Mutating an antibody Fv against archaeal translation initiation factor 1A

The starting design is an antibody Fv modelled against archaeal translation initiation factor 1A, or possibly one domain of it.

Target: MTTNFKKKKPKNFKKNKTFDPTQPIRLRLPRTGELLGVVDQRLGFGKTRVICSDKKIRVCRVPGKLRRSVSAYEGTFCIVKPWEVQSDEKGDVIYTYTRHQAALMQTKGYLKELES

Starting design: VH: QVQLTESGPGLVAPSQSLSITCTVSGFSLSDSGMHWVRQPPGKGLEWLVVIGSLDGKKYNSALKSRLSISKDNSKSQVFLKMNSLQTDDTAMYYCARGYSLGYWGQGTTLTVSS VL: DIELTQSPATLSVTPGDSVSLSCRASQSVPKMFHWYQQKSHESPRLLIKYGSELNSGIPSRFSGSGSGTDFTLSINSVETEDFGMYFCQQSDDSPLTFGGGTKLEIK

A model of the two together, with the target as the first chain:
Amino acid sequence: MTTNFKKKKPKNFKKNKTFDPTQPIRLRLPRTGELLGVVDQRLGFGKTRVICSDKKIRVCRVPGKLRRSVSAYEGTFCIVKPWEVQSDEKGDVIYTYTRHQAALMQTKGYLKELES
Amino acid sequence: QVQLTESGPGLVAPSQSLSITCTVSGFSLSDSGMHWVRQPPGKGLEWLVVIGSLDGKKYNSALKSRLSISKDNSKSQVFLKMNSLQTDDTAMYYCARGYSLGYWGQGTTLTVSS
Amino acid sequence: DIELTQSPATLSVTPGDSVSLSCRASQSVPKMFHWYQQKSHESPRLLIKYGSELNSGIPSRFSGSGSGTDFTLSINSVETEDFGMYFCQQSDDSPLTFGGGTKLEIK
């Protein structure tokens, strides 16, 4: 029996970064009542201005779990749920795309109204 | 502090090509679209082209055959090329950032003259 | 292309006057509409974005109104630093287009 002092923990291969090329990329698409958007400006206090796919500009709340990601910065693509009151002016950011996901969305043509 | 700075050749002969560079700081080109806009002396503003944060490009259709845009995110630079220059391409050339063009460079003058 | 028609071409005023500058689009551009100021030998400066939103650092005497095809930039109590050119711009459809400008001049 050979000694096992090869401390070969493939630690680096166990950790997925934000991307694993061996897995299909799942794209969350807008459902009925949801819009694609792109962050125009962070407004502070958990709010952001979003240019939406219906060509309206909304001030959106950003949930705390989404604020911890880099995805709420200017240029971030997202899904917006308009509020029932002031639906043309207000909404919630309910999902943010990573840069890799957004690139795939653009390749599939979903971002045409938002990509200048 | 967002800054945009254009640099270009200044004077070019007719039929030659323009190559101008916009160098940016204070933000990443992967987060913002970048535009080129020109202004002939004493005249209004003409939009030329945009390169988006995801490298999508849109051109002013009147000029599309002569324009190309590219960028280098690692150098924070956006490049404009325009071929077949004529005297009426003489203008101030600006780069600008964002959906509402909230940030502009100081511009670089191009003179097309024999 | 969406044409933007600014009027008047020139507006002569005394400091302290309140003024309105008009821009009309050849087709509807609901909120993808912006106003710029350009002083002599300077780059354009964004004043109003998305029809009515004041850009950061712009004095509150500037305001924008309108939607669709008819837009107005208002300056309440013009100051001497406000003289220069004003351009409207739409970003609703490619190509992006600017109005021909209104010159705001003293007198």

Numbering runs sequentially along each chain. Binder residues carry VH or VL, and unprefixed residues are the target's. All structures and outcomes here come from computation rather than measurement.

VH Leu54 rests against Phe77, Ala102 and Gln106, while VH Asp31 and VH Arg97 form salt bridges with Arg99 and Glu74 respectively. VH Tyr99 lies against Val38, Ile51 and Ser116 and hydrogen-bonds to the Leu114 backbone; VH Val50 also meets Ser116. VL Tyr50 hydrogen-bonds to Asp40 and covers Arg49, Ile51 and Ile57. VL Lys49 hydrogen-bonds to Gln41 but sits near the like-charged Arg49, which pairs with VL Glu53. VL Asp92 pairs with Lys55. This design is the first running best.

The VH D31Y + VH L54D mutant is set against the running best, and its predicted binding is far inferior. No reliable pose emerges. The mutations remove the charge that paired with Arg99 and put a carboxylate where leucine met a largely nonpolar patch; either could be costly.

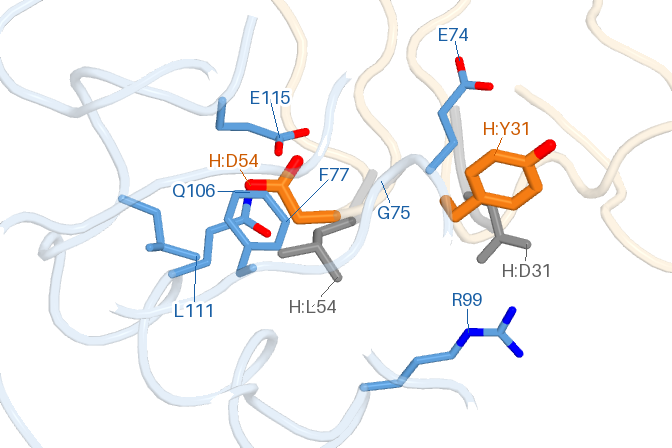
VH L54D and VH D31Y, overlaid on the earlier pose near Phe77 and Arg99, with old side chains gray, new ones orange and target residues blue. In every panel, a dashed line is a polar contact in that particular model; the text goes by what most predictions agree on, which may be fewer bonds.

VH S30E + VH Y99H comes out better in predicted binding and becomes the running best. Serine only grazed Arg99, whereas the longer, acidic VH Glu30 forms a salt bridge with it. VH His99 keeps Val38 and Ile51 but gives up tyrosine's contacts with Leu114 and Ser116. The new charge pair is a plausible source of the gain, though neither mutation is tested alone.

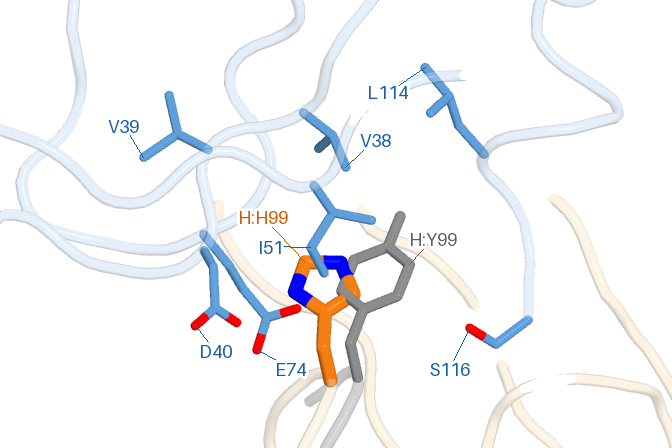
VH Y99H near Val38, Ile51, Leu114 and Ser116.

With VH K58H + VL Y50M, modelled binding deteriorates sharply. The complex cannot be placed with confidence. VH Lys58 only brushed the target's C-terminal tail, so the likelier cost is losing the VL Tyr50 ring and its hydrogen bond to Asp40.

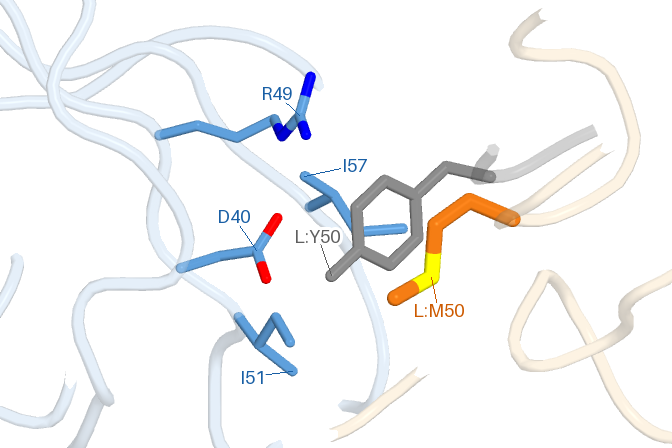
VL Y50M near Asp40, Arg49, Ile51 and Ile57.

The VH S53D + VL Y50V mutant is predicted to bind far less well than the running best. Its pose is again uncertain. VH Ser53 hardly reached Phe77, while valine at VL 50 is short and has no hydroxyl, so it probably cannot replace tyrosine.

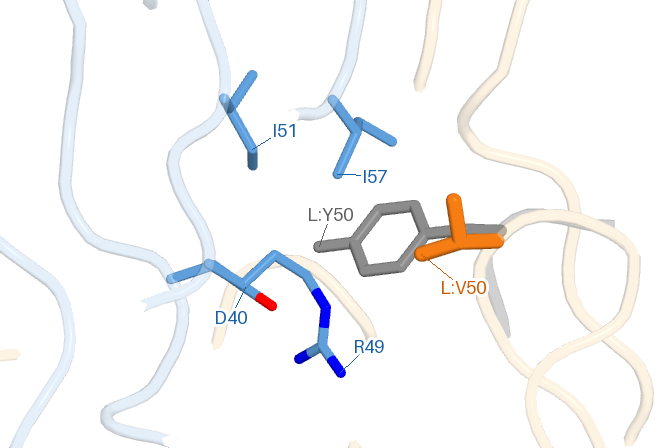
VL Y50V, overlaid on the earlier pose near Asp40, Arg49 and Ile57.

VH S32H + VH K58H comes out worse in predicted binding. VH His32 lies against Glu74 and VH His58 hydrogen-bonds to Glu115, where the old residues made only glancing contact. However, VH His99 loses Val38, which may outweigh these additions. The milder decline suggests that VL Y50M drove much of the earlier drop with VH K58H.

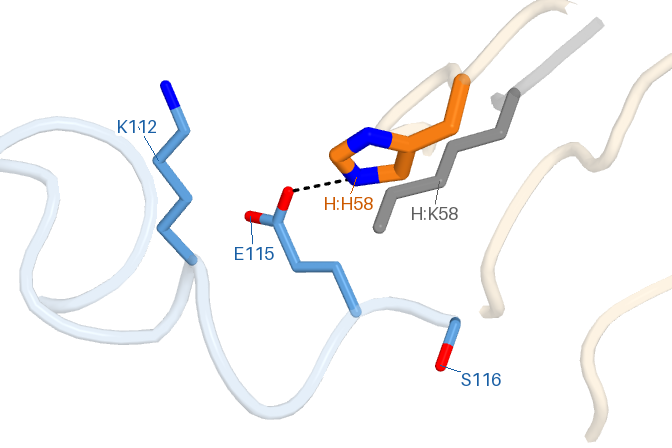
VH K58H near Lys112, Glu115 and Ser116.

With VH K58R + VL D92K, modelled binding improves, and both mutations are carried forward. VH Arg58 hydrogen-bonds to the Glu115 backbone, which suits arginine's long reach and multiple donors. The backbones of VH Ser53 and VH Leu54 also bond to Glu115, and that of VH Gly33 to Ser116. VL Lys92 loses the backbone hydrogen bond to Lys55, so a firmer hold on the tail seems the likelier benefit.

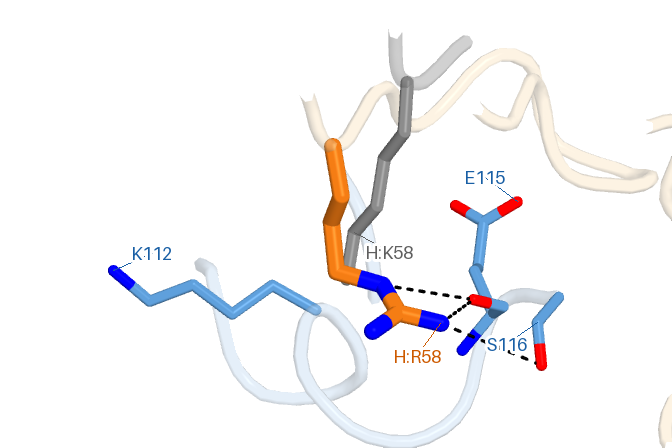
VH K58R near Lys112, Glu115 and Ser116.

Set against the new running best, VH G52R + VL E53L has far inferior predicted binding. VH Arg52 bonds to the backbone of Glu115 and Ser116, which glycine scarcely met, but the tail contacts of VH Gly33, VH Val50 and VH Ser53 disappear. VL Leu53 still touches Arg49 but cannot form the salt bridge. Crowding the tail and leaving that charge unpaired may both hurt.

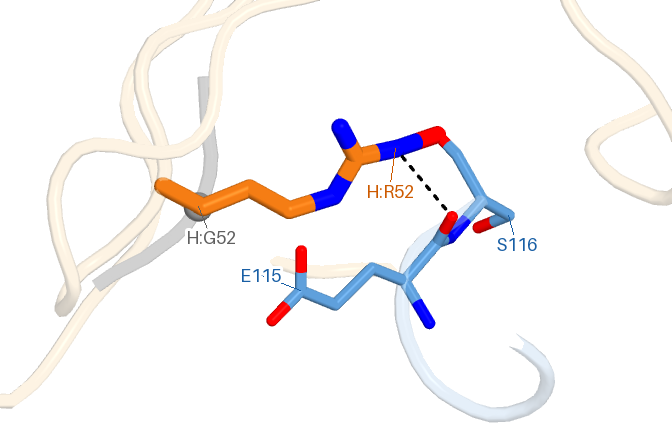
VH G52R near Glu115 and Ser116.

VH L54F + VL D93L is computed to bind worse. VH Phe54 keeps Phe77, Ala102 and Gln106 and adds Ala103, but no longer lies against Glu115, and VH Gly33 loses its bond to Ser116. VL Leu93 gives up aspartate's salt bridge with Lys55. The extra nonpolar contact apparently does not repay these losses.

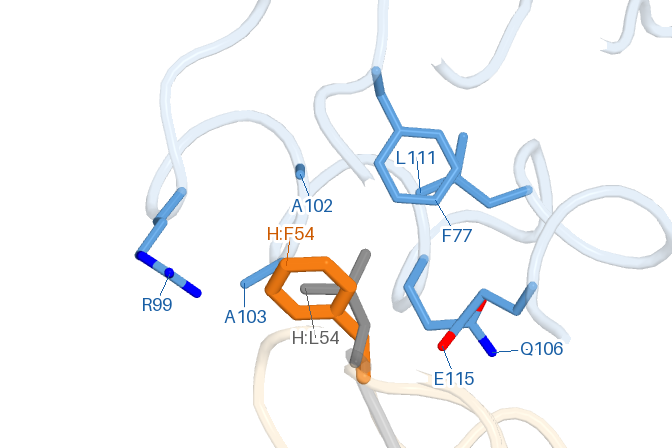
VH L54F near Phe77, Ala102, Ala103 and Gln106.

With VH L54V + VL Y50A, predicted binding falls steeply. No dependable pose is found. Both side chains shrink, probably leaving gaps over Phe77 and Ile57, and alanine offers Asp40 no side-chain hydrogen bond.

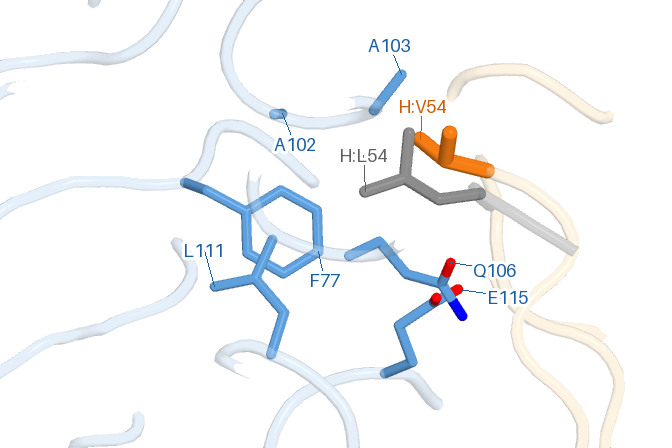
VH L54V, overlaid on the earlier pose near Phe77, Ala102 and Gln106.

The VH G33R + VH S53D mutant is inferior to the running best in modelled binding. VH Arg33 bonds to the Ser116 backbone, as glycine did, and VH Asp53 trades a backbone bond to Glu115 for contact with Phe77, an unpromising neighbor for a carboxylate. VH Glu30 regains its lapsed bridge to Arg99, but VH Val50 and VH Leu54 lose tail contacts, which may explain the decline.

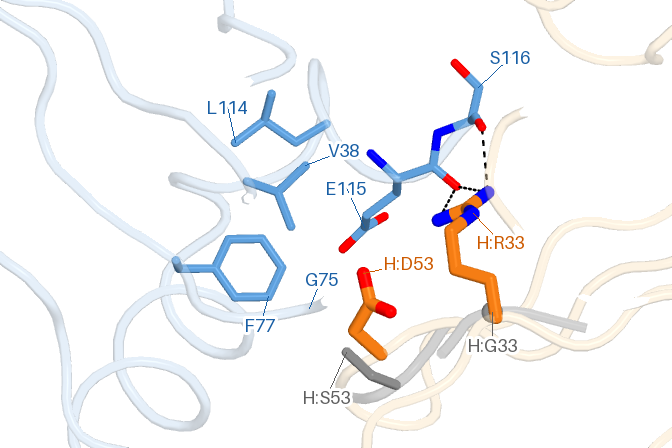
VH S53D and VH G33R near Phe77, Glu115 and Ser116.

VH L54W + VL Y50F comes out far worse in predicted binding. VH Trp54 spreads onto Arg99 and Ala103 but leaves Glu115, and the tail bonds of VH Gly33 and VH Gly56 go too. VL Phe50 keeps the ring contacts and adds Ile51, yet cannot hydrogen-bond to Asp40. Ring bulk seems a poor substitute for these polar contacts, though the two mutations' effects cannot be separated.

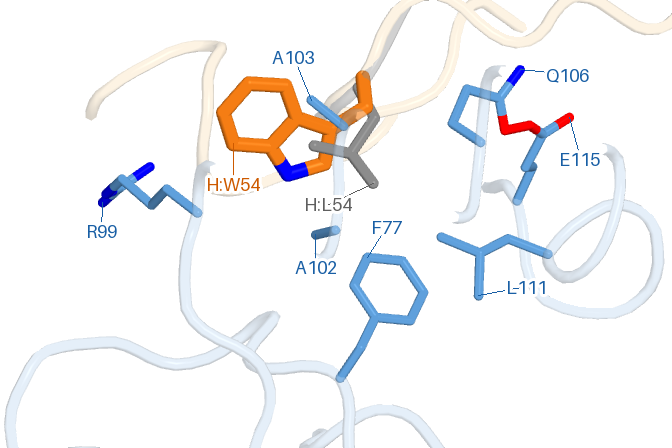
VH L54W near Phe77, Arg99, Ala103 and Glu115.

With VH H99V + VL Y50N, computed binding deteriorates greatly. The model settles on no trustworthy pose. Valine cannot reproduce histidine's hydrogen bond to the Ser116 backbone and may fall short of Val38 and Ile51. Asparagine is polar but lacks tyrosine's reach and broad face.

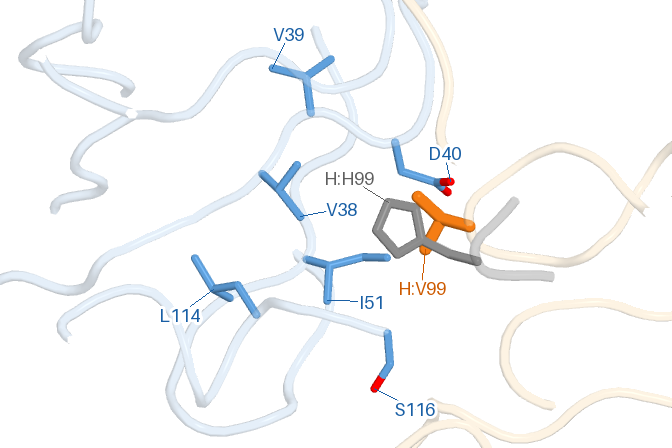
VH H99V near Val38, Ile51 and Ser116.

The VH G56P + VL Y50G mutant is predicted to be far inferior to the running best. Its placement is unresolved. Proline restricts a backbone that bonded to Glu115 and has no amide hydrogen to donate, while glycine strips away the whole side chain facing Asp40, Arg49 and Ile57. Either could suffice.

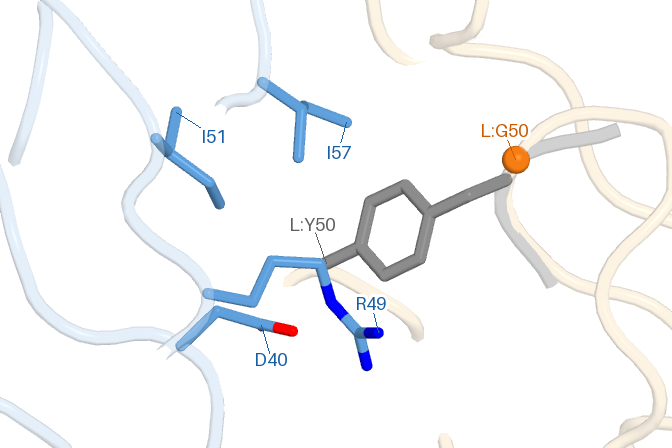
VL Y50G, overlaid on the earlier pose near Asp40, Arg49 and Ile57.

VH L54R + VL E53G is expected to bind much worse. There is no credible pose to inspect. Arginine brings a positive charge to leucine's largely nonpolar seat, and glycine removes the acidic partner of Arg49, so both are plausible liabilities.

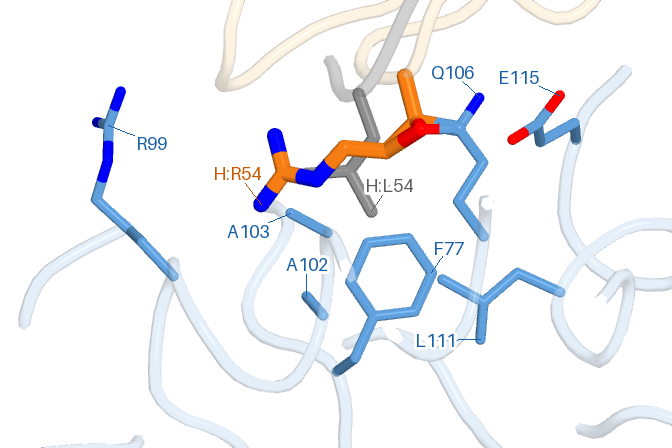
VH L54R near Phe77, Arg99, Ala102 and Gln106.

With VH D31N + VH G33P, predicted binding improves, making this mutant the running best. VH Asn31 hydrogen-bonds to Arg99 in place of aspartate's salt bridge, and VH Glu30 resumes the charge pairing. VH Pro33 exchanges glycine's bond to Ser116 for contact with Glu115. VH Val50 shifts to Glu115 too, while VH Ser53 and VH Leu54 lose their bonds to it. One acid may be enough for Arg99, and proline may steady the loop, but neither effect is isolated.

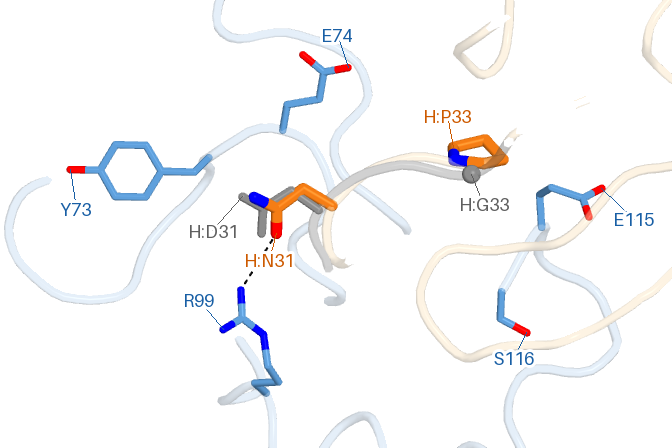
VH D31N and VH G33P near Arg99, Glu115 and Ser116.

The VH D55G + VH G102D mutant is about indistinguishable from the running best in predicted binding and is not kept. VH 55 only skims the target with either residue, and VH 102 makes no lasting contact. Tail contacts shift, with VH Gly56 and VH Arg58 gaining and VH Pro33, VH Val50 and VH Leu54 losing, perhaps in balance.

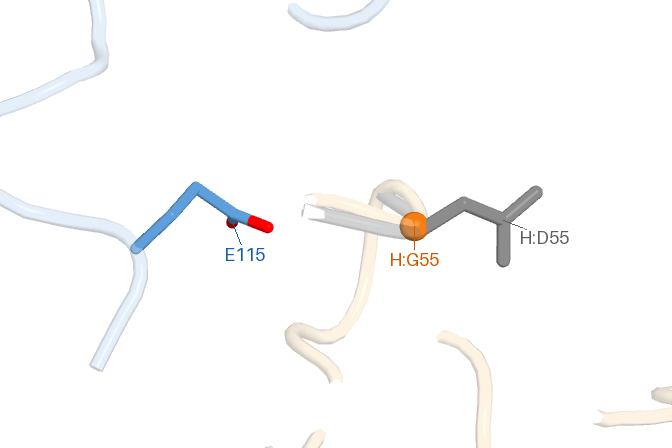
VH D55G near Glu115.

The best design overall carries VH S30E + VH D31N + VH G33P + VH K58R + VH Y99H + VL D92K. Its predicted binding is far better than the start's, with a confidently modelled interface.

Final design: VH: QVQLTESGPGLVAPSQSLSITCTVSGFSLENSPMHWVRQPPGKGLEWLVVIGSLDGKRYNSALKSRLSISKDNSKSQVFLKMNSLQTDDTAMYYCARGHSLGYWGQGTTLTVSS VL: DIELTQSPATLSVTPGDSVSLSCRASQSVPKMFHWYQQKSHESPRLLIKYGSELNSGIPSRFSGSGSGTDFTLSINSVETEDFGMYFCQQSKDSPLTFGGGTKLEIK

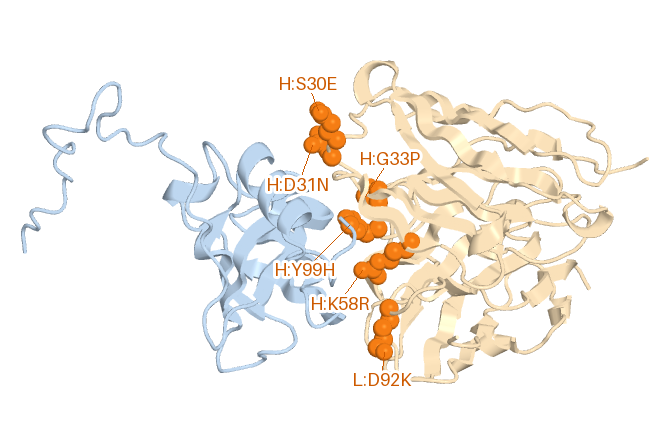
The final complex, with the target pale blue, the binder pale orange and side chains that differ from the start as orange spheres.

The predictions favor tyrosine at VL 50, with its ring against Arg49 and Ile57 and its hydroxyl available to Asp40, and a medium-sized hydrophobe, leucine, at VH 54 against Phe77, Ala102 and Gln106. They favor acids facing the target's basic residues: VH Glu30 at Arg99, supported by neutral VH Asn31, VL Glu53 at Arg49, and VL Asp93 at Lys55. VH Arg97 supplies the opposite charge for Glu74. The tail appears to suit VH Arg58, which finally bonds to the Lys112 and Leu114 backbone, together with compact VH Pro33, VH Gly52 and VH Gly56, and VH His99 lying between Ile51 and Glu115.

Since mutations always come in pairs, single-position preferences remain inferences. With that limit, the predictions argue against replacing VL Tyr50, even with phenylalanine, resizing or charging VH Leu54, removing the acids at VL 53 and VL 93, and placing arginine at VH 33 or VH 52, where it seems to disturb the hold on the tail.